# Changing a minibinder against a bacterial SHSP domain-containing protein

Target, an SHSP domain-containing protein from Bacteria: MPVIDERLSSPAHTSEHDPSNIFPESQVYLCSQASRLRVNETVWHPPTDVYETSDCYFVKIELGGVVREEILVTYEDGILAFRGRRSNTCSVNKIRYRQAEIKYGLFEVCLRLPDDVDINGIRVSYSNGFLEAALPKQRDRLTQTTRVAIQIG

Starting minibinder: MKKYLKKIEESGYEIPAIAYHYILKMEDFPERKEYYKGYREEAEENLKNMPKEQQEFFNKLLKELEEEQ

Co-folded model of the target and the binder:
């Protein structure tokens, strides 16, 4: 079956058509921390903005309806990863959807970080349905951190 | 790479995503295990769909992980 239109077959999770990607080495769509592990299910990718100032990079993830303690944030080998699960908590029985766009189940956001991030200074918060991370820039090359799990404030 | 994920890597077995997430969470924040009960239950259900040898491997691994807590 021929592909009718690349735009129709390219979900929003791809940014192949955006040459101005602020964080091109940190594109999220690869689960690089599992590169030696075979994982047999797909996960969904919440909408994510990455932006910066002179002193800091910021990550903002739209992620309503998640229990904060179920969100795991880790850094390993250049990759900052946000992982969790959003459950559909609808309390009514068997409904007929007229429109169903909200994604549920396991989610994942993986970002390859630039070399100038102070890993030990990373701060993450979850509030009002947004997961926000501040990634301070550093002047000096840091001593390597192999892996760290980051608390959410 | 943490201990249990390394064991899975060495096995060559494909892991269900829910079990992978559960292991990650338990290795880093075992004190939050009450929040992961749904993950554990779903992981167990997904493991039942695997070949028996792989079920035994993952069940043993999860038990060891939980006993370290």

All structures and binding outcomes described here were computed rather than measured.

## Mutant 1: K25F

K25F, in the binder's second helix, was predicted to boost binding. Lys25 had hydrogen-bonded to the backbone of target Glu70 and rested against that residue and Leu72. Phenylalanine gave up the bond but kept both neighbors and also reached target Ile71, suggesting that a broad nonpolar ring suited this patch better than a charged chain. The mutant replaced the starting design as the incumbent.

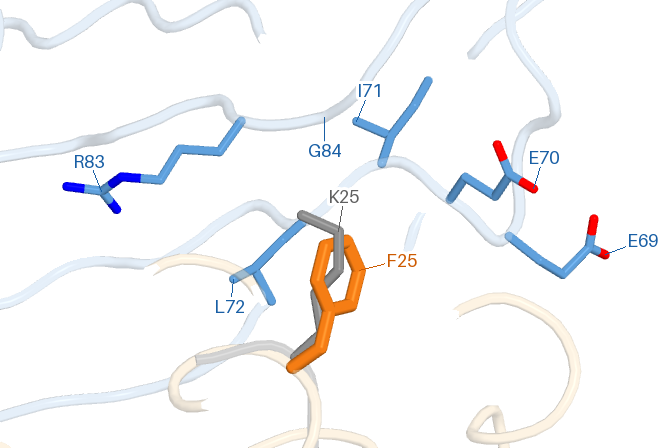
K25F beside target Glu70, Ile71 and Leu72, with the old side chain gray, the new one orange and target residues blue. The close-ups each come from a single predicted structure, whose polar contacts are dashed; a bond that most other predictions lack is treated as absent in the text.

## Mutant 2: I8T

With I8T in the first helix, the modelled interaction got weaker, and the change was dropped. Both side chains touched target Leu37, but the smaller, more polar threonine probably made a poorer partner for leucine.

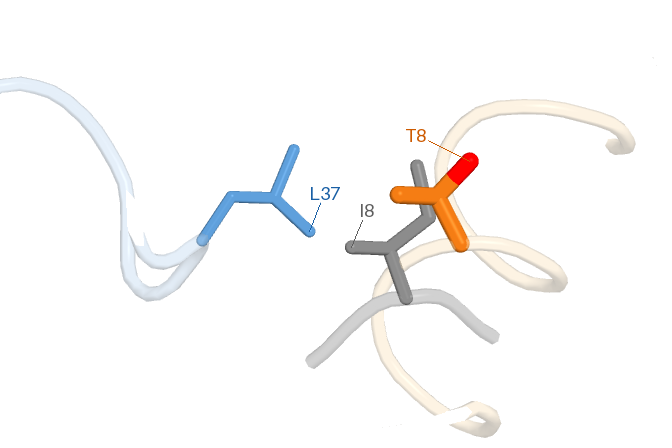
I8T next to target Leu37.

## Mutant 3: E42Q

Predicted binding was essentially unchanged by E42Q, so the incumbent stayed. Glu42, in the third helix, had formed a salt bridge with target Arg85, which the neutral glutamine only grazed. A new hydrogen bond from binder Asn46 to target Glu41 may have compensated, or the bridge may have contributed little.

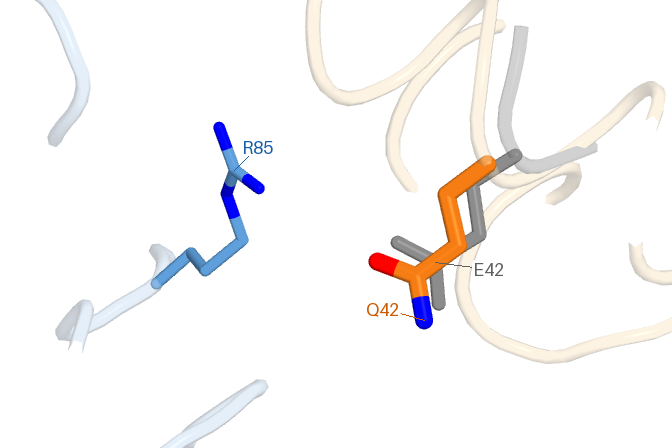
E42Q next to target Arg85.

## Mutant 4: Y20G

Y20G underperformed the incumbent in silico and was discarded. From the second helix, Tyr20 had covered target Leu30, Leu37, Val39 and Arg83, also hydrogen-bonding to the arginine. Glycine made no lasting contact. Uncovering this largely hydrophobic patch was the likely cost, and glycine may also have loosened the helix.

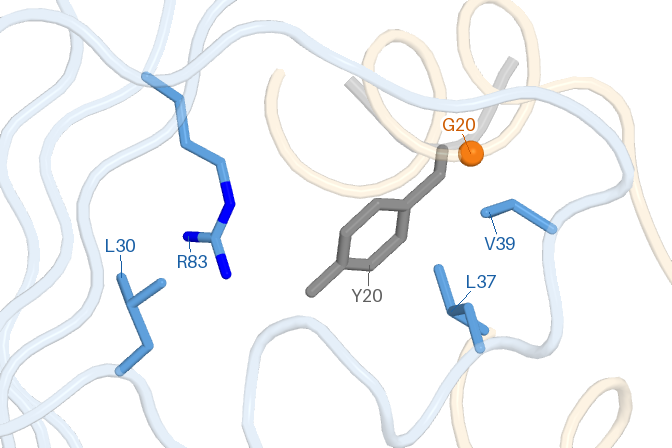
Y20G with target Leu30, Leu37, Val39 and Arg83.

## Mutant 5: E9N

E9N, in the first helix, was predicted to diminish binding and was not kept. Glu9 had lain against target Arg36, whereas asparagine merely brushed Arg36 and Leu37. Binder Gly12 also lost its backbone hydrogen bond to target Arg38. A longer, acidic side chain seemed better matched to this arginine-bearing loop.

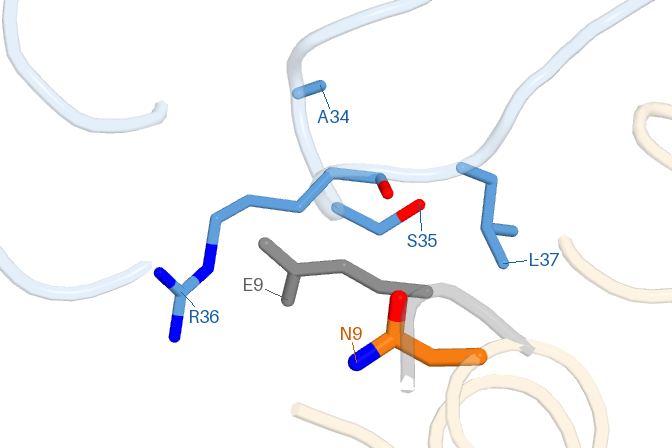
E9N near target Arg36 and Leu37.

## Mutant 6: Y35K

Y35K reduced predicted binding, leaving the incumbent in place. Tyr35, in the third helix, had leaned on target Val67, Glu69 and Glu70. Lysine might seem a natural partner for the glutamates, but the mutant could not be docked with confidence. The ring's flat surface may have mattered more than an opposite charge.

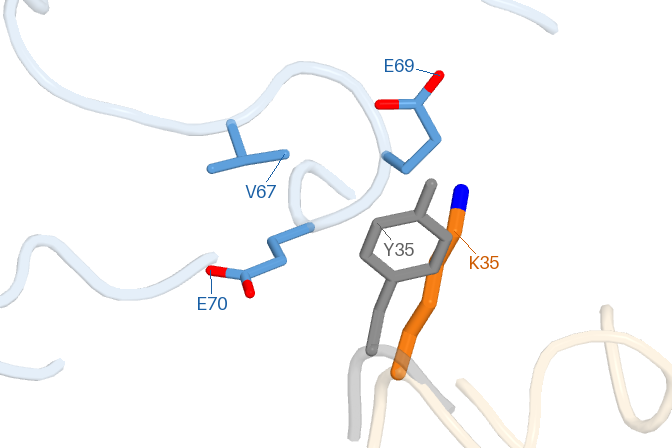
Y35K, laid onto the earlier design's pose, with target Val67, Glu69 and Glu70.

## Mutant 7: L24F

The modelled interaction weakened with L24F, which was set aside. Leu24, in the second helix, had touched target Leu72 and Arg83, but phenylalanine kept only the arginine, and binder Phe29 lost contact with target Gln151. The rigid ring apparently fitted this space less well.

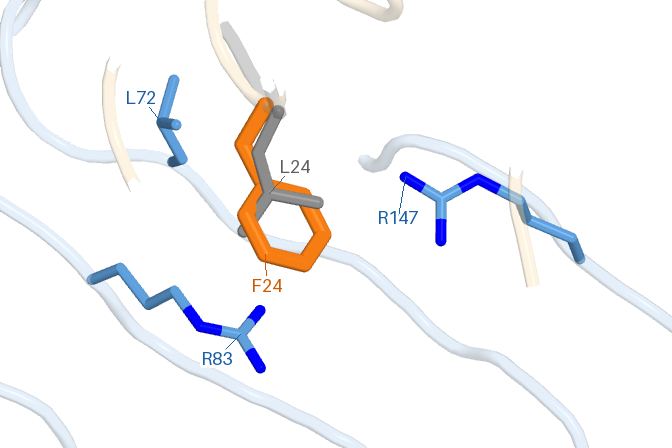
L24F with target Leu72 and Arg83.

## Mutant 8: I8M, D28E and F29M

Together, I8M, D28E and F29M left predicted binding about the same, and none was adopted. Met8 only skimmed target Leu37, and Met29 had little hold on target Leu72, Ala149 and Gln151, where Phe29 had rested. Glu28, in the second helix, preserved the salt bridge to target Arg147 while trading Ala149 for Leu72. Binder Phe25 gained target Arg83 and Gly84 but lost Glu70, so gains and losses may have cancelled.

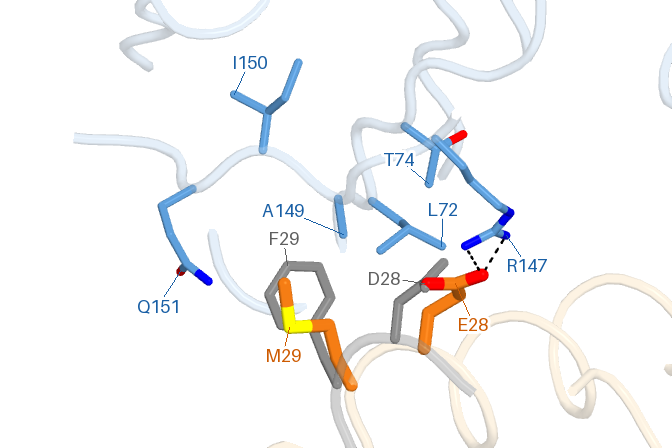
D28E and F29M near target Leu72, Arg147, Ala149 and Gln151.

## Mutant 9: I15Q

I15Q was predicted to diminish binding and was rejected. Ile15, in the loop after the first helix, had made backbone-to-backbone hydrogen bonds with target Arg38 and Asn40 while nestling against Val39. The mutant had no reliable placement. Glutamine offers the same backbone groups, so the hydrophobic side chain may have been what steadied this pairing.

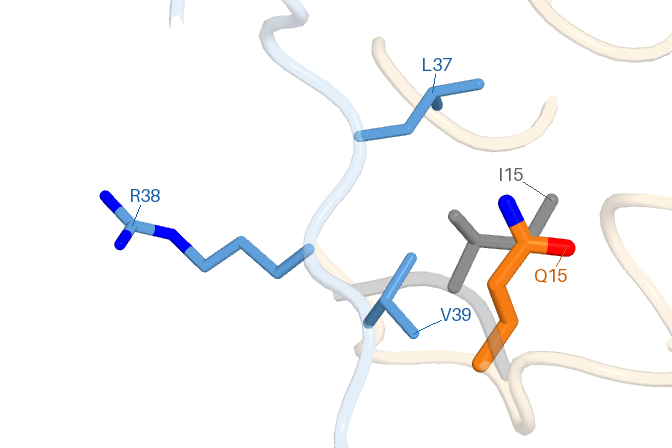
I15Q beside target Leu37, Arg38 and Val39.

## Mutant 10: Y4L, A17E and F25L

Combining Y4L, A17E and F25L sharply reduced predicted binding, and the incumbent stood. Tyr4, in the first helix, had no persistent target contact. Ala17, in the second, had sat against target Glu41 with a backbone hydrogen bond, and Phe25 had covered target Glu70, Ile71 and Leu72. Placing an acid beside target Glu41 was a plausible problem, but the mutant's pose was uncertain and no single change could be blamed.

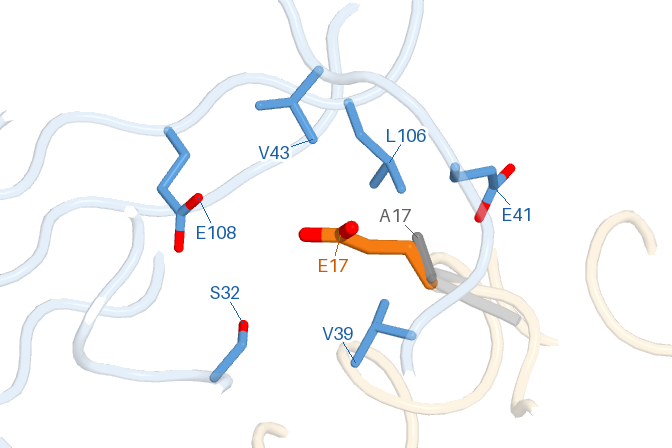
A17E near target Val39, Glu41, Leu106 and Glu108.

## Mutant 11: K2E, H21Y and N46Y

The mutant carrying K2E, H21Y and N46Y roughly matched the incumbent in silico and was not retained. Near the binder's N-terminus, Glu2 removed the like-charge pairing of Lys2 with target Arg147 but found no steady partner. Tyr21, in the second helix, kept histidine's contacts with target Arg83 and Leu106, reached Gly84 and hydrogen-bonded to the Phe107 backbone. Tyr46, in the third, hydrogen-bonded to target Glu41, which asparagine had barely reached. These contacts looked favorable and did not explain the flat result.

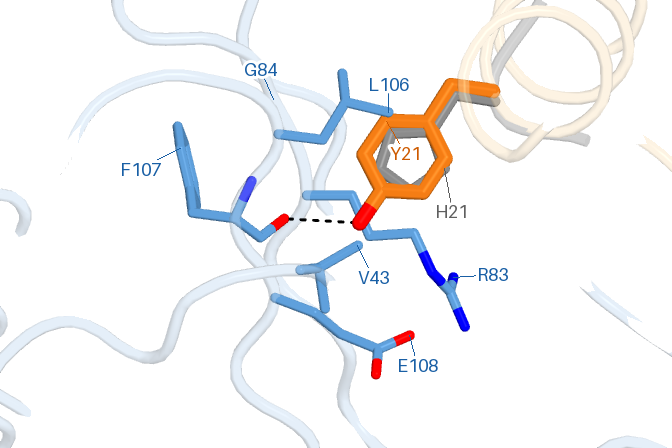
H21Y with target Arg83, Gly84, Leu106 and Phe107.

## Mutant 12: F29D

F29D made no appreciable difference to predicted binding, so the incumbent remained. In the loop after the second helix, aspartate kept contact with target Leu72 but let go of Ala149 and Gln151. That so drastic a swap was tolerated suggested that the ring contributed little overall.

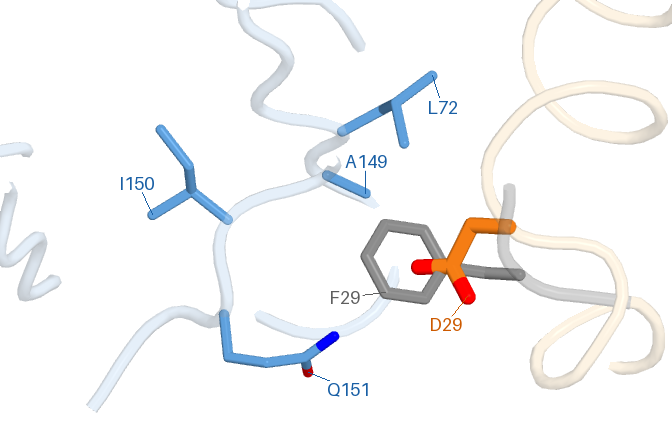
F29D near target Leu72, Ala149 and Gln151.

## Mutant 13: E9F, I15F and A17F

With E9F, I15F and A17F, the modelled interaction became much weaker, and all were discarded. The original residues had lined the target loop from Arg36 to Glu41, and the mutant could not be positioned confidently. Bulky rings may have obstructed the close approach that backbone hydrogen bonds require, though their separate effects were unknown.

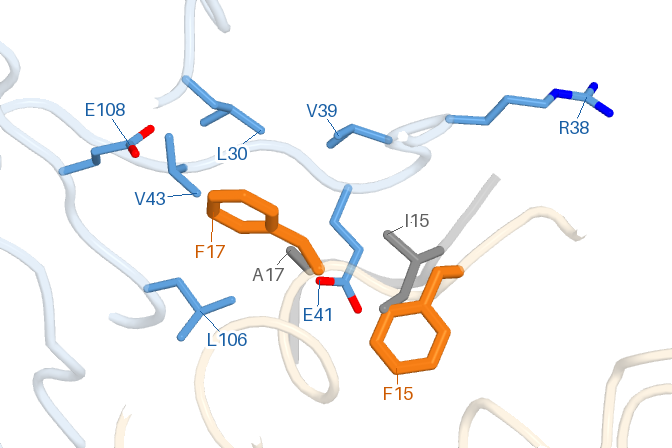
A17F and I15F near target Arg38, Val39, Glu41 and Leu106.

## Mutant 14: E42I

E42I underperformed in silico and was dropped. Isoleucine lost the salt bridge and hardly touched target Arg85. Because glutamine had lost the same bridge without penalty, charge alone was an unlikely explanation. A branched, nonpolar residue may have suited this polar site poorly, and binder Leu24, Phe25 and Phe29 also shed contacts.

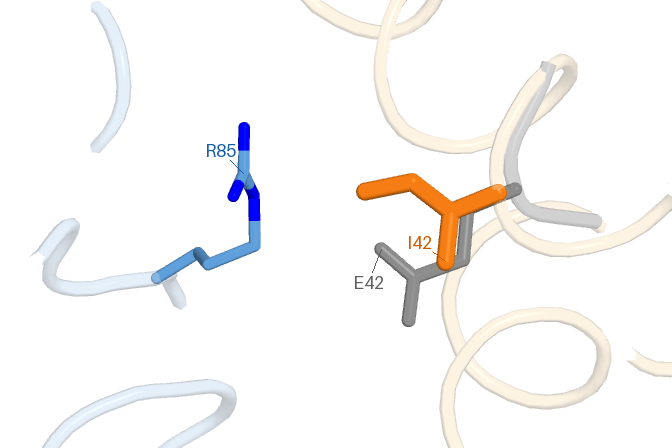
E42I next to target Arg85.

## Mutant 15: F29L

Predicted binding improved with F29L, and this mutant became the incumbent. Like aspartate, leucine touched only target Leu72, giving up Ala149 and Gln151, but it offered a hydrophobic partner, which may explain why it fared better. Binder Lys2 also moved away from the like charge of target Arg147. Why leucine beat phenylalanine was not obvious from the contacts.

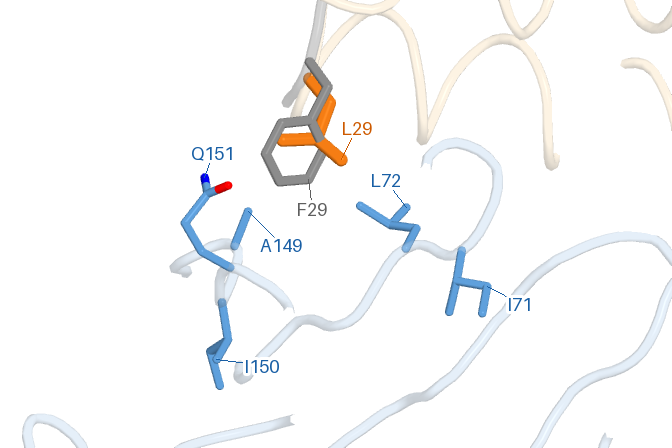
F29L near target Leu72, Ala149 and Gln151.

## Mutant 16: R32N

R32N outperformed the incumbent in silico and took its place. Arg32, in the same loop as Leu29, had simply rested on target Glu69. The shorter asparagine kept that contact and hydrogen-bonded to the glutamate's backbone, while binder Asp28 gained target Leu72 and Thr74. A closer local fit seemed to outweigh the loss of positive charge.

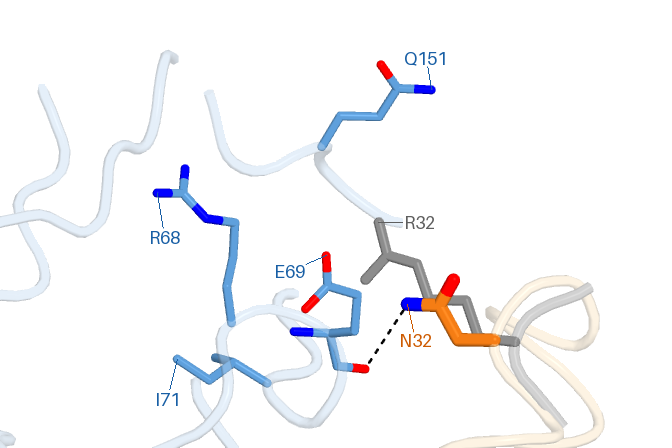
R32N near target Arg68, Glu69 and Ile71.

## Mutant 17: E14D, F25L and N46E

E14D, F25L and N46E together were predicted to diminish binding, and none was kept. Loop residue Asp14 formed a salt bridge with target Arg38 but lost glutamate's contacts with Val39 and Asn40. Leu25 retained only target Leu72, and Glu46 brought a negative charge close to target Glu41. Lost coverage and repulsion could each have contributed.

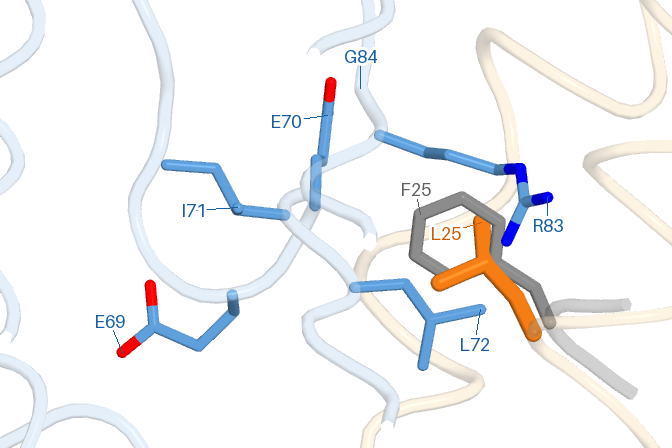
F25L beside target Glu70, Ile71 and Leu72.

## Mutant 18: I18V

The modelled interaction got weaker with I18V, so the incumbent held. In the second helix, valine still touched target Leu106, though with less nonpolar surface to offer. Elsewhere, binder Asn32 lost its hydrogen bond to target Glu69, while binder Glu9 gained a salt bridge with target Arg36. These mixed shifts gave no clear cause.

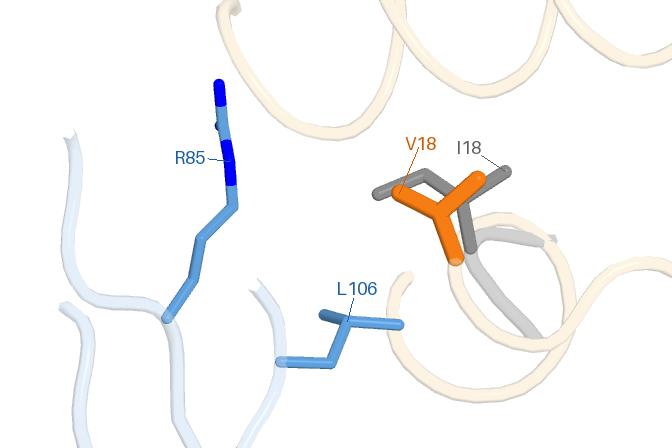
I18V with target Arg85 and Leu106.

## Mutant 19: I18V, H21N and Y39W

The combination of I18V, H21N and Y39W was predicted to boost binding greatly and became the incumbent. Val18 switched from target Leu106 to Arg85, and Asn21 traded target Arg83 for Arg85 while keeping Leu106. In the third helix, Tyr39 had touched target Glu70, Arg85 and Leu106 and hydrogen-bonded to the Arg85 backbone, whereas tryptophan kept only Glu70. Binder Ala17 gained target Leu106 and a backbone hydrogen bond to Asn40, while binder Asn32 left target Glu69.

Since I18V alone had been unfavorable, the gain presumably came from the other changes or from the group repacking together. Neither H21N nor Y39W was tried alone.

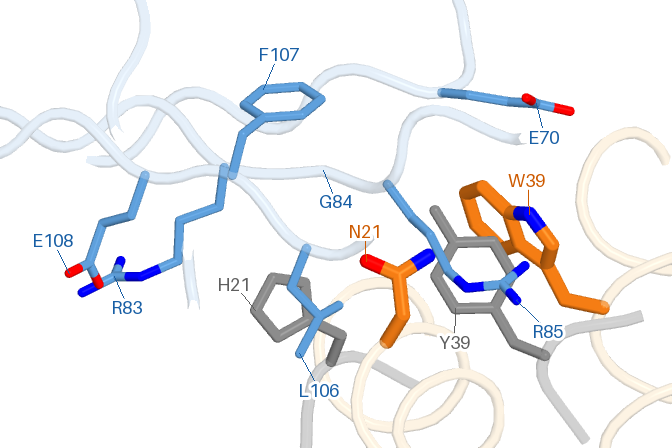
H21N and Y39W with target Glu70, Arg83, Arg85 and Leu106.

## The resulting design

Mutant 19 was the best design overall, carrying I18V, H21N, K25F, F29L, R32N and Y39W. Its interface was modelled with confidence, and it far outperformed the starting design in silico.

Final sequence: MKKYLKKIEESGYEIPAVAYNYILFMEDLPENKEYYKGWREEAEENLKNMPKEQQEFFNKLLKELEEEQ

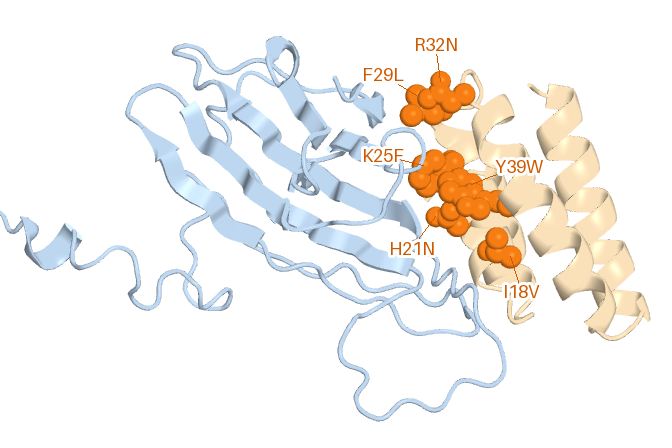
The whole final complex, with the target pale blue, the binder pale orange and side chains that differ from the start as orange spheres.

## What this target wants from a binder

Along the target loop from Arg36 to Glu41, the predictions favored close backbone pairing supported by hydrophobic side chains. Binder Ile15 bonded to target Arg38 and Asn40, while binder Ile8 and Tyr20 covered target Leu37, with the tyrosine also reaching Val39. Glutamate was preferred at binder position 9, beside target Arg36, and the small Ala17 survived every comparison.

Around target Glu69 to Leu72, the models favored aromatic rings at binder positions 25 and 35 and leucines at 24 and 29. Asparagine at 32 helped when introduced, although its contact did not persist. Near target Glu70, Arg85 and Leu106, binder Val18, Asn21 and Trp39 were favored as a set. An acid at binder position 28 maintained the salt bridge to target Arg147, while position 42 appeared to need polarity more than charge.

The predictions argued against shrinking the side chains at binder positions 8, 9 and 20, making 15 polar, enlarging 24 or making 42 hydrophobic. More tentatively, since the evidence came from combined changes, they disfavored bulky rings along the backbone pairing and acids facing target Glu41.